A phenylalanine sits among leucines and valines on a helical face of this target, a PRD domain-containing protein from Propionibacteriales, with charged residues bordering the greasy stretch. Our starting partner for it is an 83-residue helical minibinder. All structures and binding outcomes here are computed from models of the pair, not measured.

Target sequence: MSASRFVTHLRYVFARIDRRVQIDDTPHALVHSISETYPDEMATAQRIAYLVQVGLRASITGDETAFVALHVARLVKDVRGLERQPGHGGRAEGRT

Starting binder: MSEVERILEESRDEPPLERAILLKVAGSVLRRAAGSMSRSERKRAARRLLRVARELLRRLPPSPVTRAVREVKREARRIVEAD

Every swap is made in the binder and compared with the current lead, initially the starting design.

## Trial 1: Arg32

Does glutamate in place of Arg32 give the target a stronger partner?

Result: No, the prediction is an equivalent one. This second-helix arginine rests against the target's Asp40 and Val76. Glutamate keeps the Val76 contact and hydrogen-bonds to the target's Thr44, but brings negative charge near its Glu41. Gain and penalty may cancel.

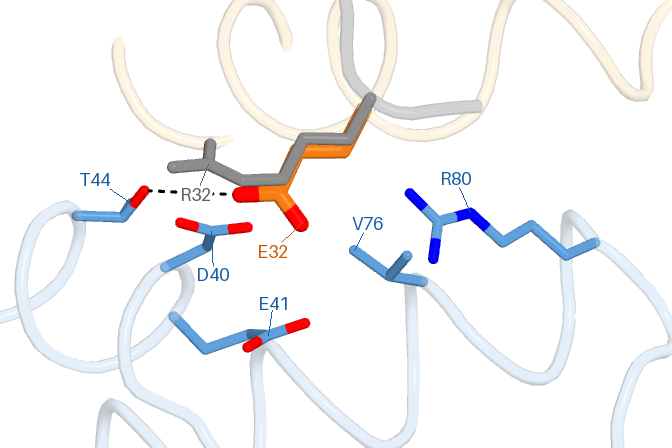
Glutamate in place of Arg32 near the target's Glu41 and Thr44, with the old side chain gray, the new one orange and target residues blue. Each close-up shows one of several predicted models, with close polar atoms joined by dashes; the description keeps to bonds found in a majority of the models.

## Trial 2: Arg32 again

How does glutamine in place of Arg32 affect binding strength?

Result: Predicted strength increases. Glutamine keeps the contacts with the target's Asp40 and Val76 and the backbone hydrogen bond to its Arg80, while adding a bond to Thr44. It probably offers glutamate's benefit without the repulsion. This becomes the current lead.

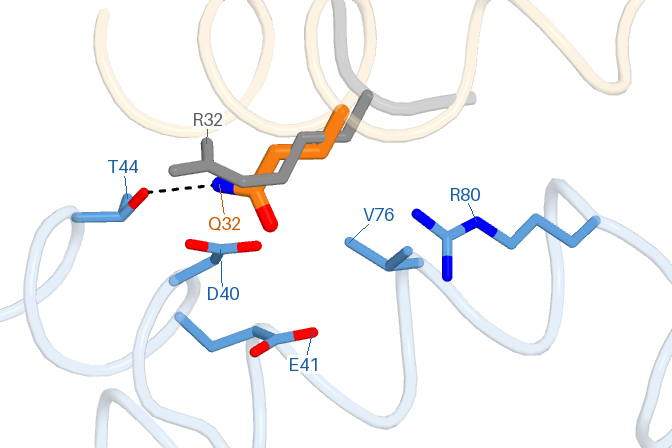
Glutamine in place of Arg32, with the target's Asp40, Thr44 and Val76.

## Trial 3: Leu17, Val29, Arg31 and Gln32

Is it favourable to put glycine in place of Leu17, glutamine in place of Val29, alanine in place of Arg31 and lysine in place of Gln32?

Result: No, it is predicted to be highly unfavourable, with no reliable docking. In the lead, Leu17 covers the target's Gly55 and Leu56, and Val29 its Leu75 and Val76. Losing both greasy contacts could outweigh removing Arg31's charge from beside the target's Arg47, but no single swap can be blamed.

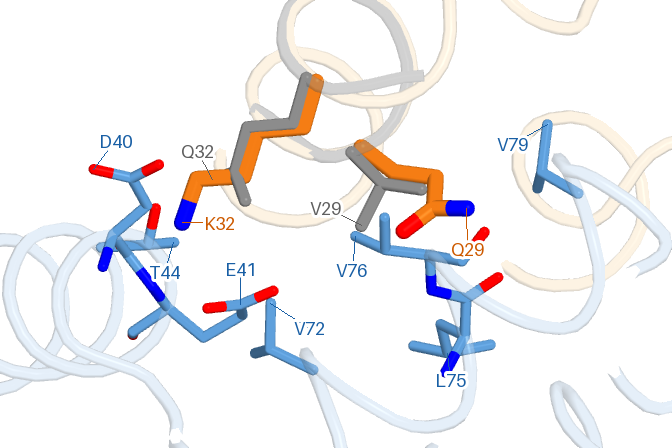
Lysine in place of Gln32 and glutamine in place of Val29, overlaid on the lead's pose near the target's Thr44, Leu75 and Val76.

## Trial 4: Glu10, Glu18, Leu22 and Gln32

Do glutamine in place of Glu10, tryptophan in place of Glu18, methionine in place of Leu22 and histidine in place of Gln32 make a stronger partner?

Result: No, a weaker one is expected, and its position is uncertain. The original residues all touch the target, including Glu18 at its Phe14 and Leu22 at its Phe6 and Leu10. Reshaping several contacts together hides which matters.

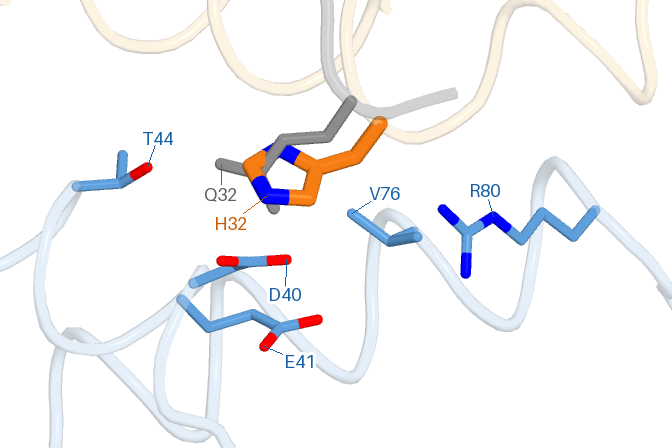
Histidine in place of Gln32, near the target's Asp40, Thr44 and Val76.

## Trial 5: Lys24

What does tyrosine in place of Lys24 do to binding?

Result: Predicted strength is essentially unaffected. Lysine lies across the target's Ile48 and Leu51, close to the like charge of its Arg47. Tyrosine packs against Arg47 and Leu51, and the binder's Glu71 gains a salt bridge to Arg47. That looks tidier, but the lead stands.

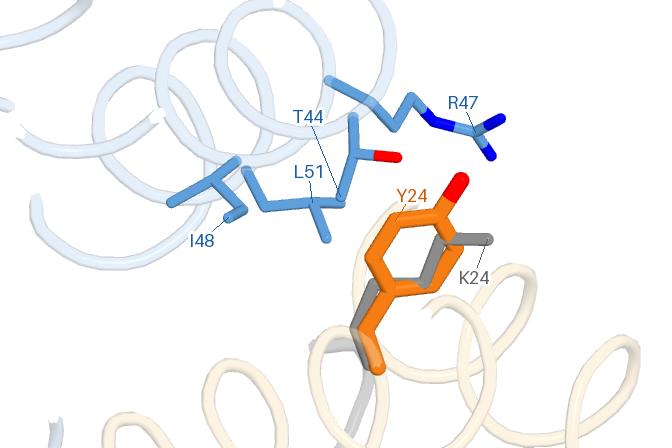
Tyrosine in place of Lys24, beside the target's Arg47 and Leu51.

## Trial 6: Asp83

Is arginine in place of Asp83 a favourable change?

Result: It is neutral in the model. Neither residue makes lasting target contact from the binder's tail. The binder's Glu71 again pairs with the target's Arg47, again without a clear benefit.

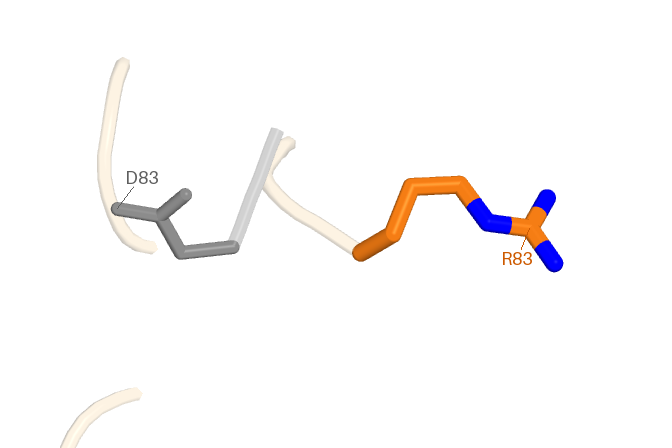
Arginine in place of Asp83, with the old binder overlaid on the new pose and no target residue close enough to draw.

## Trial 7: Pro64

Does histidine in place of Pro64 make a stronger partner?

Result: No, a far weaker one is predicted, with no dependable placement. Proline, in the binder's fourth helix, nestles against the target's Val54. A larger, more polar ring may fit poorly there, or the helix may need proline's rigidity.

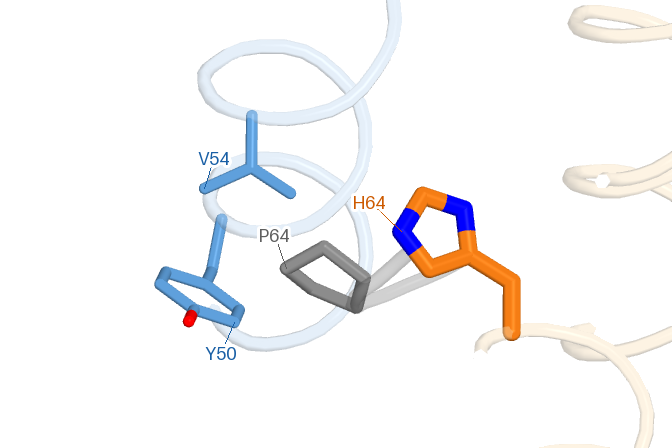
Histidine in place of Pro64, overlaid on the lead's pose by the target's Tyr50 and Val54.

## Trial 8: Glu18

How does glutamine in place of Glu18 affect binding?

Result: Predicted strength falls sharply, and the model finds no convincing arrangement. Glutamate leans on the target's Phe14, and glutamine is nearly the same shape, so the contacts do not explain this drop.

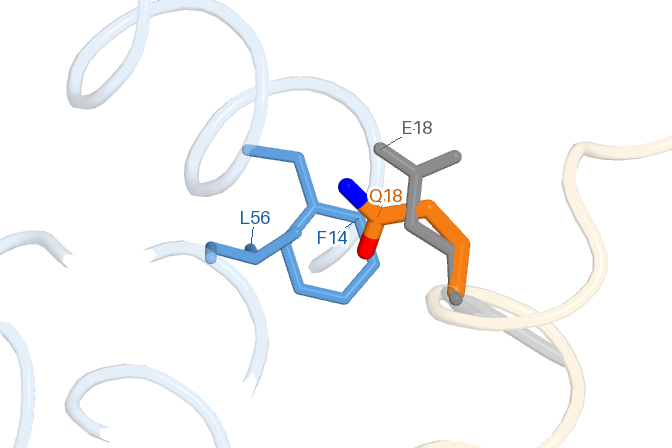
Glutamine in place of Glu18, overlaid on the lead's pose near the target's Phe14 and Leu56.

## Trial 9: Ile21, Leu22, Ser28 and Ala33

Is it favourable to put methionine in place of Ile21, tryptophan in place of Leu22, arginine in place of Ser28 and tryptophan in place of Ala33?

Result: No, the prediction is strongly unfavourable, without a trustworthy complex. All four line the second helix's binding face, where little Ser28 and Ala33 meet the target's Thr44 and Val79. The combined bulk may hold the helix away.

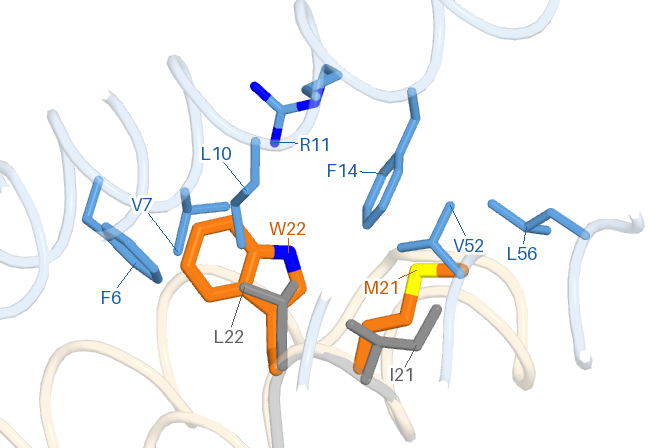
Methionine in place of Ile21 and tryptophan in place of Leu22, overlaid on the lead's pose near the target's Phe6, Leu10 and Phe14.

## Trial 10: Ile21

Does aspartate in place of Ile21 give the target a stronger partner?

Result: No, the modelled partner is much weaker and has no clear docking position. Isoleucine sits among the target's Phe14, Leu51 and Val52. Aspartate would likely have to shed water there with no opposite charge to compensate.

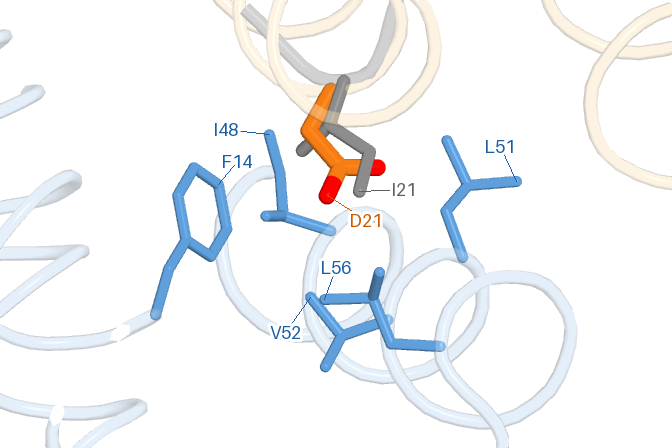
Aspartate in place of Ile21, overlaid on the lead's pose among the target's Phe14, Leu51 and Val52.

## Trial 11: Lys24, Ser40, Pro62 and Ala68

What is the impact of tyrosine in place of Lys24, alanine in place of Ser40, aspartate in place of Pro62 and valine in place of Ala68?

Result: Predicted binding strength increases greatly, and all four swaps enter the lead. Tyr24 spans the target's Thr44, Arg47 and Leu51, while Val68 offers Leu51 more greasy surface than alanine did. The binder's Glu71 pairs with Arg47. Binder positions 40 and 62 make no steady target contact. Tyrosine alone was neutral, so the gain seems to need at least one companion, though we cannot say which.

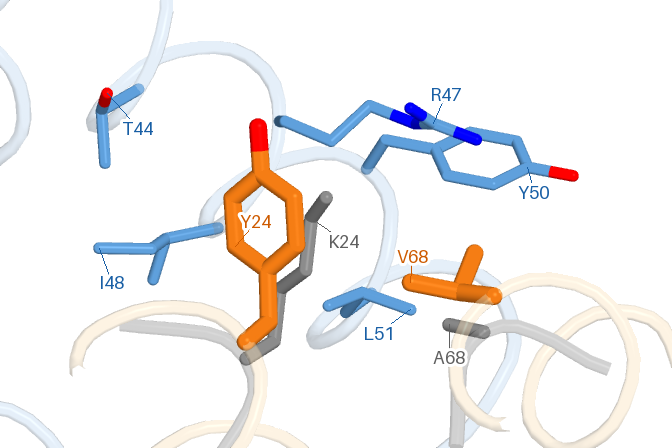
Tyrosine in place of Lys24 and valine in place of Ala68, with the target's Thr44, Arg47 and Leu51.

## Trial 12: Leu49

Is alanine in place of Leu49 favourable?

Result: Yes, it is predicted to be favourable, and it is carried forward. Neither side chain in this third-helix position holds on to the target, so the effect is presumably indirect. The binder's Ile7 shifts from the target's Ala3 and Leu75 to its Phe6, while the binder's Leu17 and Glu18 newly reach the target's Phe14 and Leu10, respectively.

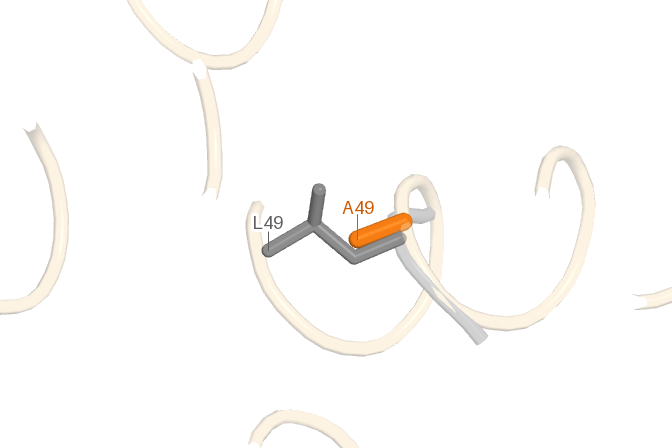
Alanine in place of Leu49, with no target residue near enough to draw.

## Trial 13: Leu17, Val29, Ser36 and Val68

Do tryptophan in place of Leu17, alanine in place of Val29, glutamine in place of Ser36 and glutamate in place of Val68 make a stronger partner?

Result: No, a far weaker one is expected, with its placement unresolved. The swaps could crowd the target's Phe14, leave a gap over its Leu75 and Val76, and press a charge against its Leu51. Their effects cannot be separated.

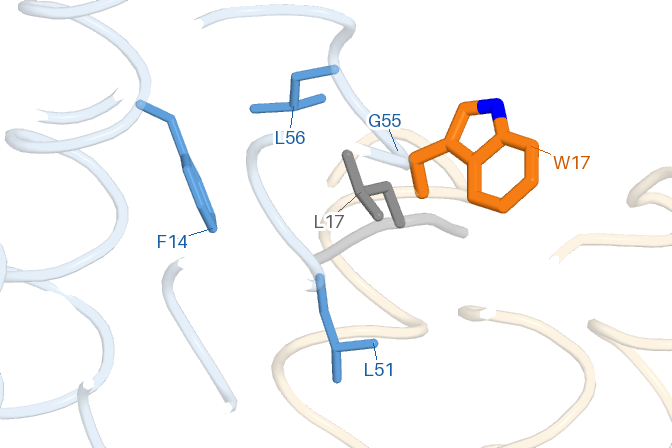
Tryptophan in place of Leu17, near the target's Phe14, Gly55 and Leu56.

## Trial 14: Glu10

How does arginine in place of Glu10 affect binding?

Result: Computed strength stays about level. From the first helix, both residues touch and hydrogen-bond to the target's Ser4. Serine can donate or accept a hydrogen bond, which may explain why either charge serves.

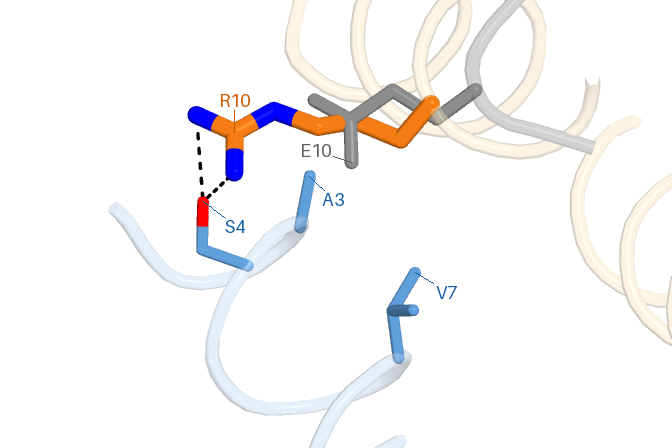
Arginine in place of Glu10, beside the target's Ala3, Ser4 and Val7.

## Trial 15: Glu18 again

Is asparagine in place of Glu18 a favourable change?

Result: The prediction is neutral. Asparagine preserves the contacts with the target's Leu10 and Phe14, so this lead apparently needs no charge here. Glutamine fared badly in an earlier lead, a contrast the contacts leave unexplained.

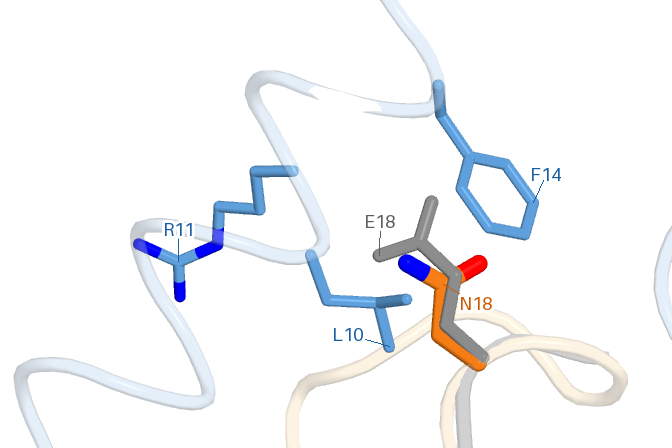
Asparagine in place of Glu18, with the target's Leu10, Arg11 and Phe14.

## Trial 16: Gln32

Does glycine in place of Gln32 make a stronger partner?

Result: No, a weaker one is predicted. The backbone bond to the target's Arg80 survives, but the Thr44 hydrogen bond and the packing against Asp40 and Val76 vanish. The side chain appears to earn its place, and glycine may also loosen the helix.

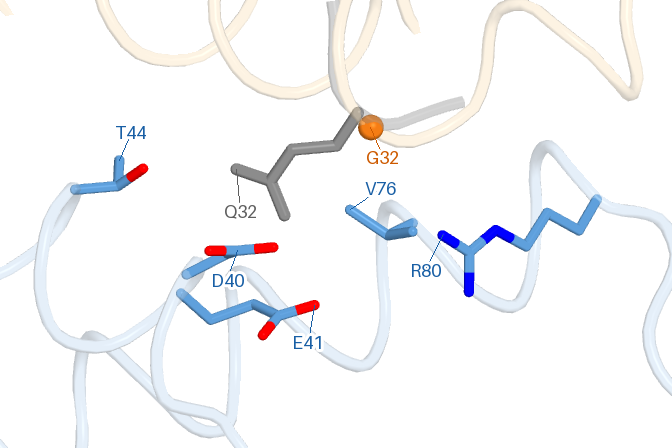
Glycine in place of Gln32, near the target's Thr44, Val76 and Arg80.

## Trial 17: Ser36

What does threonine in place of Ser36 do to binding?

Result: Predicted strength is essentially unchanged. Both residues rest against the target's Arg80 from the end of the second helix, and the extra methyl group finds no new partner.

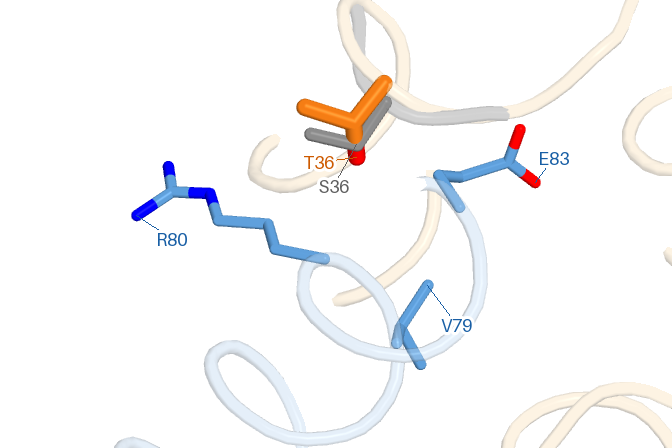
Threonine in place of Ser36, near the target's Val79 and Arg80.

## Trial 18: Leu17

Is asparagine in place of Leu17 favourable?

Result: No, it is unfavourable in the model. Asparagine hydrogen-bonds to the backbone of the target's Gly55 but gives up leucine's contacts with Phe14 and Leu56. The new bond seems poor payment for that greasy packing.

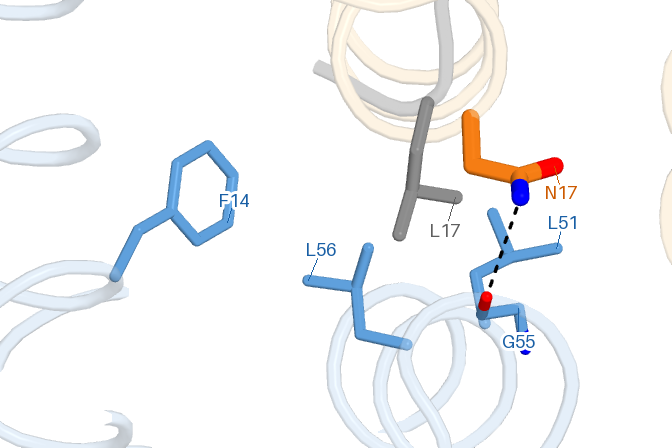
Asparagine in place of Leu17, with the target's Phe14, Gly55 and Leu56.

## What this target wants

The best design comes from trial 12 and carries Tyr24, Gln32, Ala40, Ala49, Asp62 and Val68. It is predicted to bind far better than the start, with a confidently modelled interface.

Final binder: MSEVERILEESRDEPPLERAILLYVAGSVLRQAAGSMSRAERKRAARRALRVARELLRRLPDSPVTRVVREVKREARRIVEAD

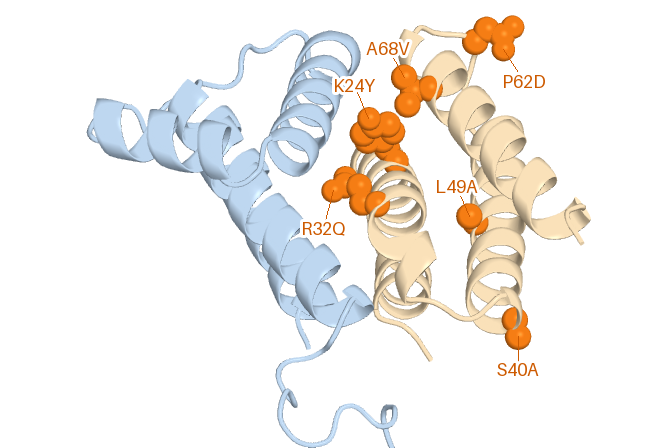
The final complex, with the target pale blue, the binder pale orange and side chains that differ from the start as orange spheres.

The predictions favour a greasy stripe along the binder's second helix. Leu17 and Ile21 cover the region around the target's Phe14, and both fare worse with the polar replacements tried. The binder's Leu22, Val25 and Val29 extend the stripe over the target's Phe6, Ile48 and Leu75, though none is tested alone.

Beside that stripe, the models favour a neutral hydrogen-bonding glutamine at binder position 32, reaching the target's Thr44, and compact Pro64 against its Val54. The binder's Tyr24 and Val68 meet the target's Leu51, but are supported only as part of a group of swaps. Binder positions 10, 36 and 83 tolerate the alternatives tried, and Ala49 suggests that residues away from the interface can matter too.

The predictions argue against burying charge in the greasy patch, trading its packing for a lone hydrogen bond, stripping the side chain from position 32, or adding bulk at several close-fitting positions at once.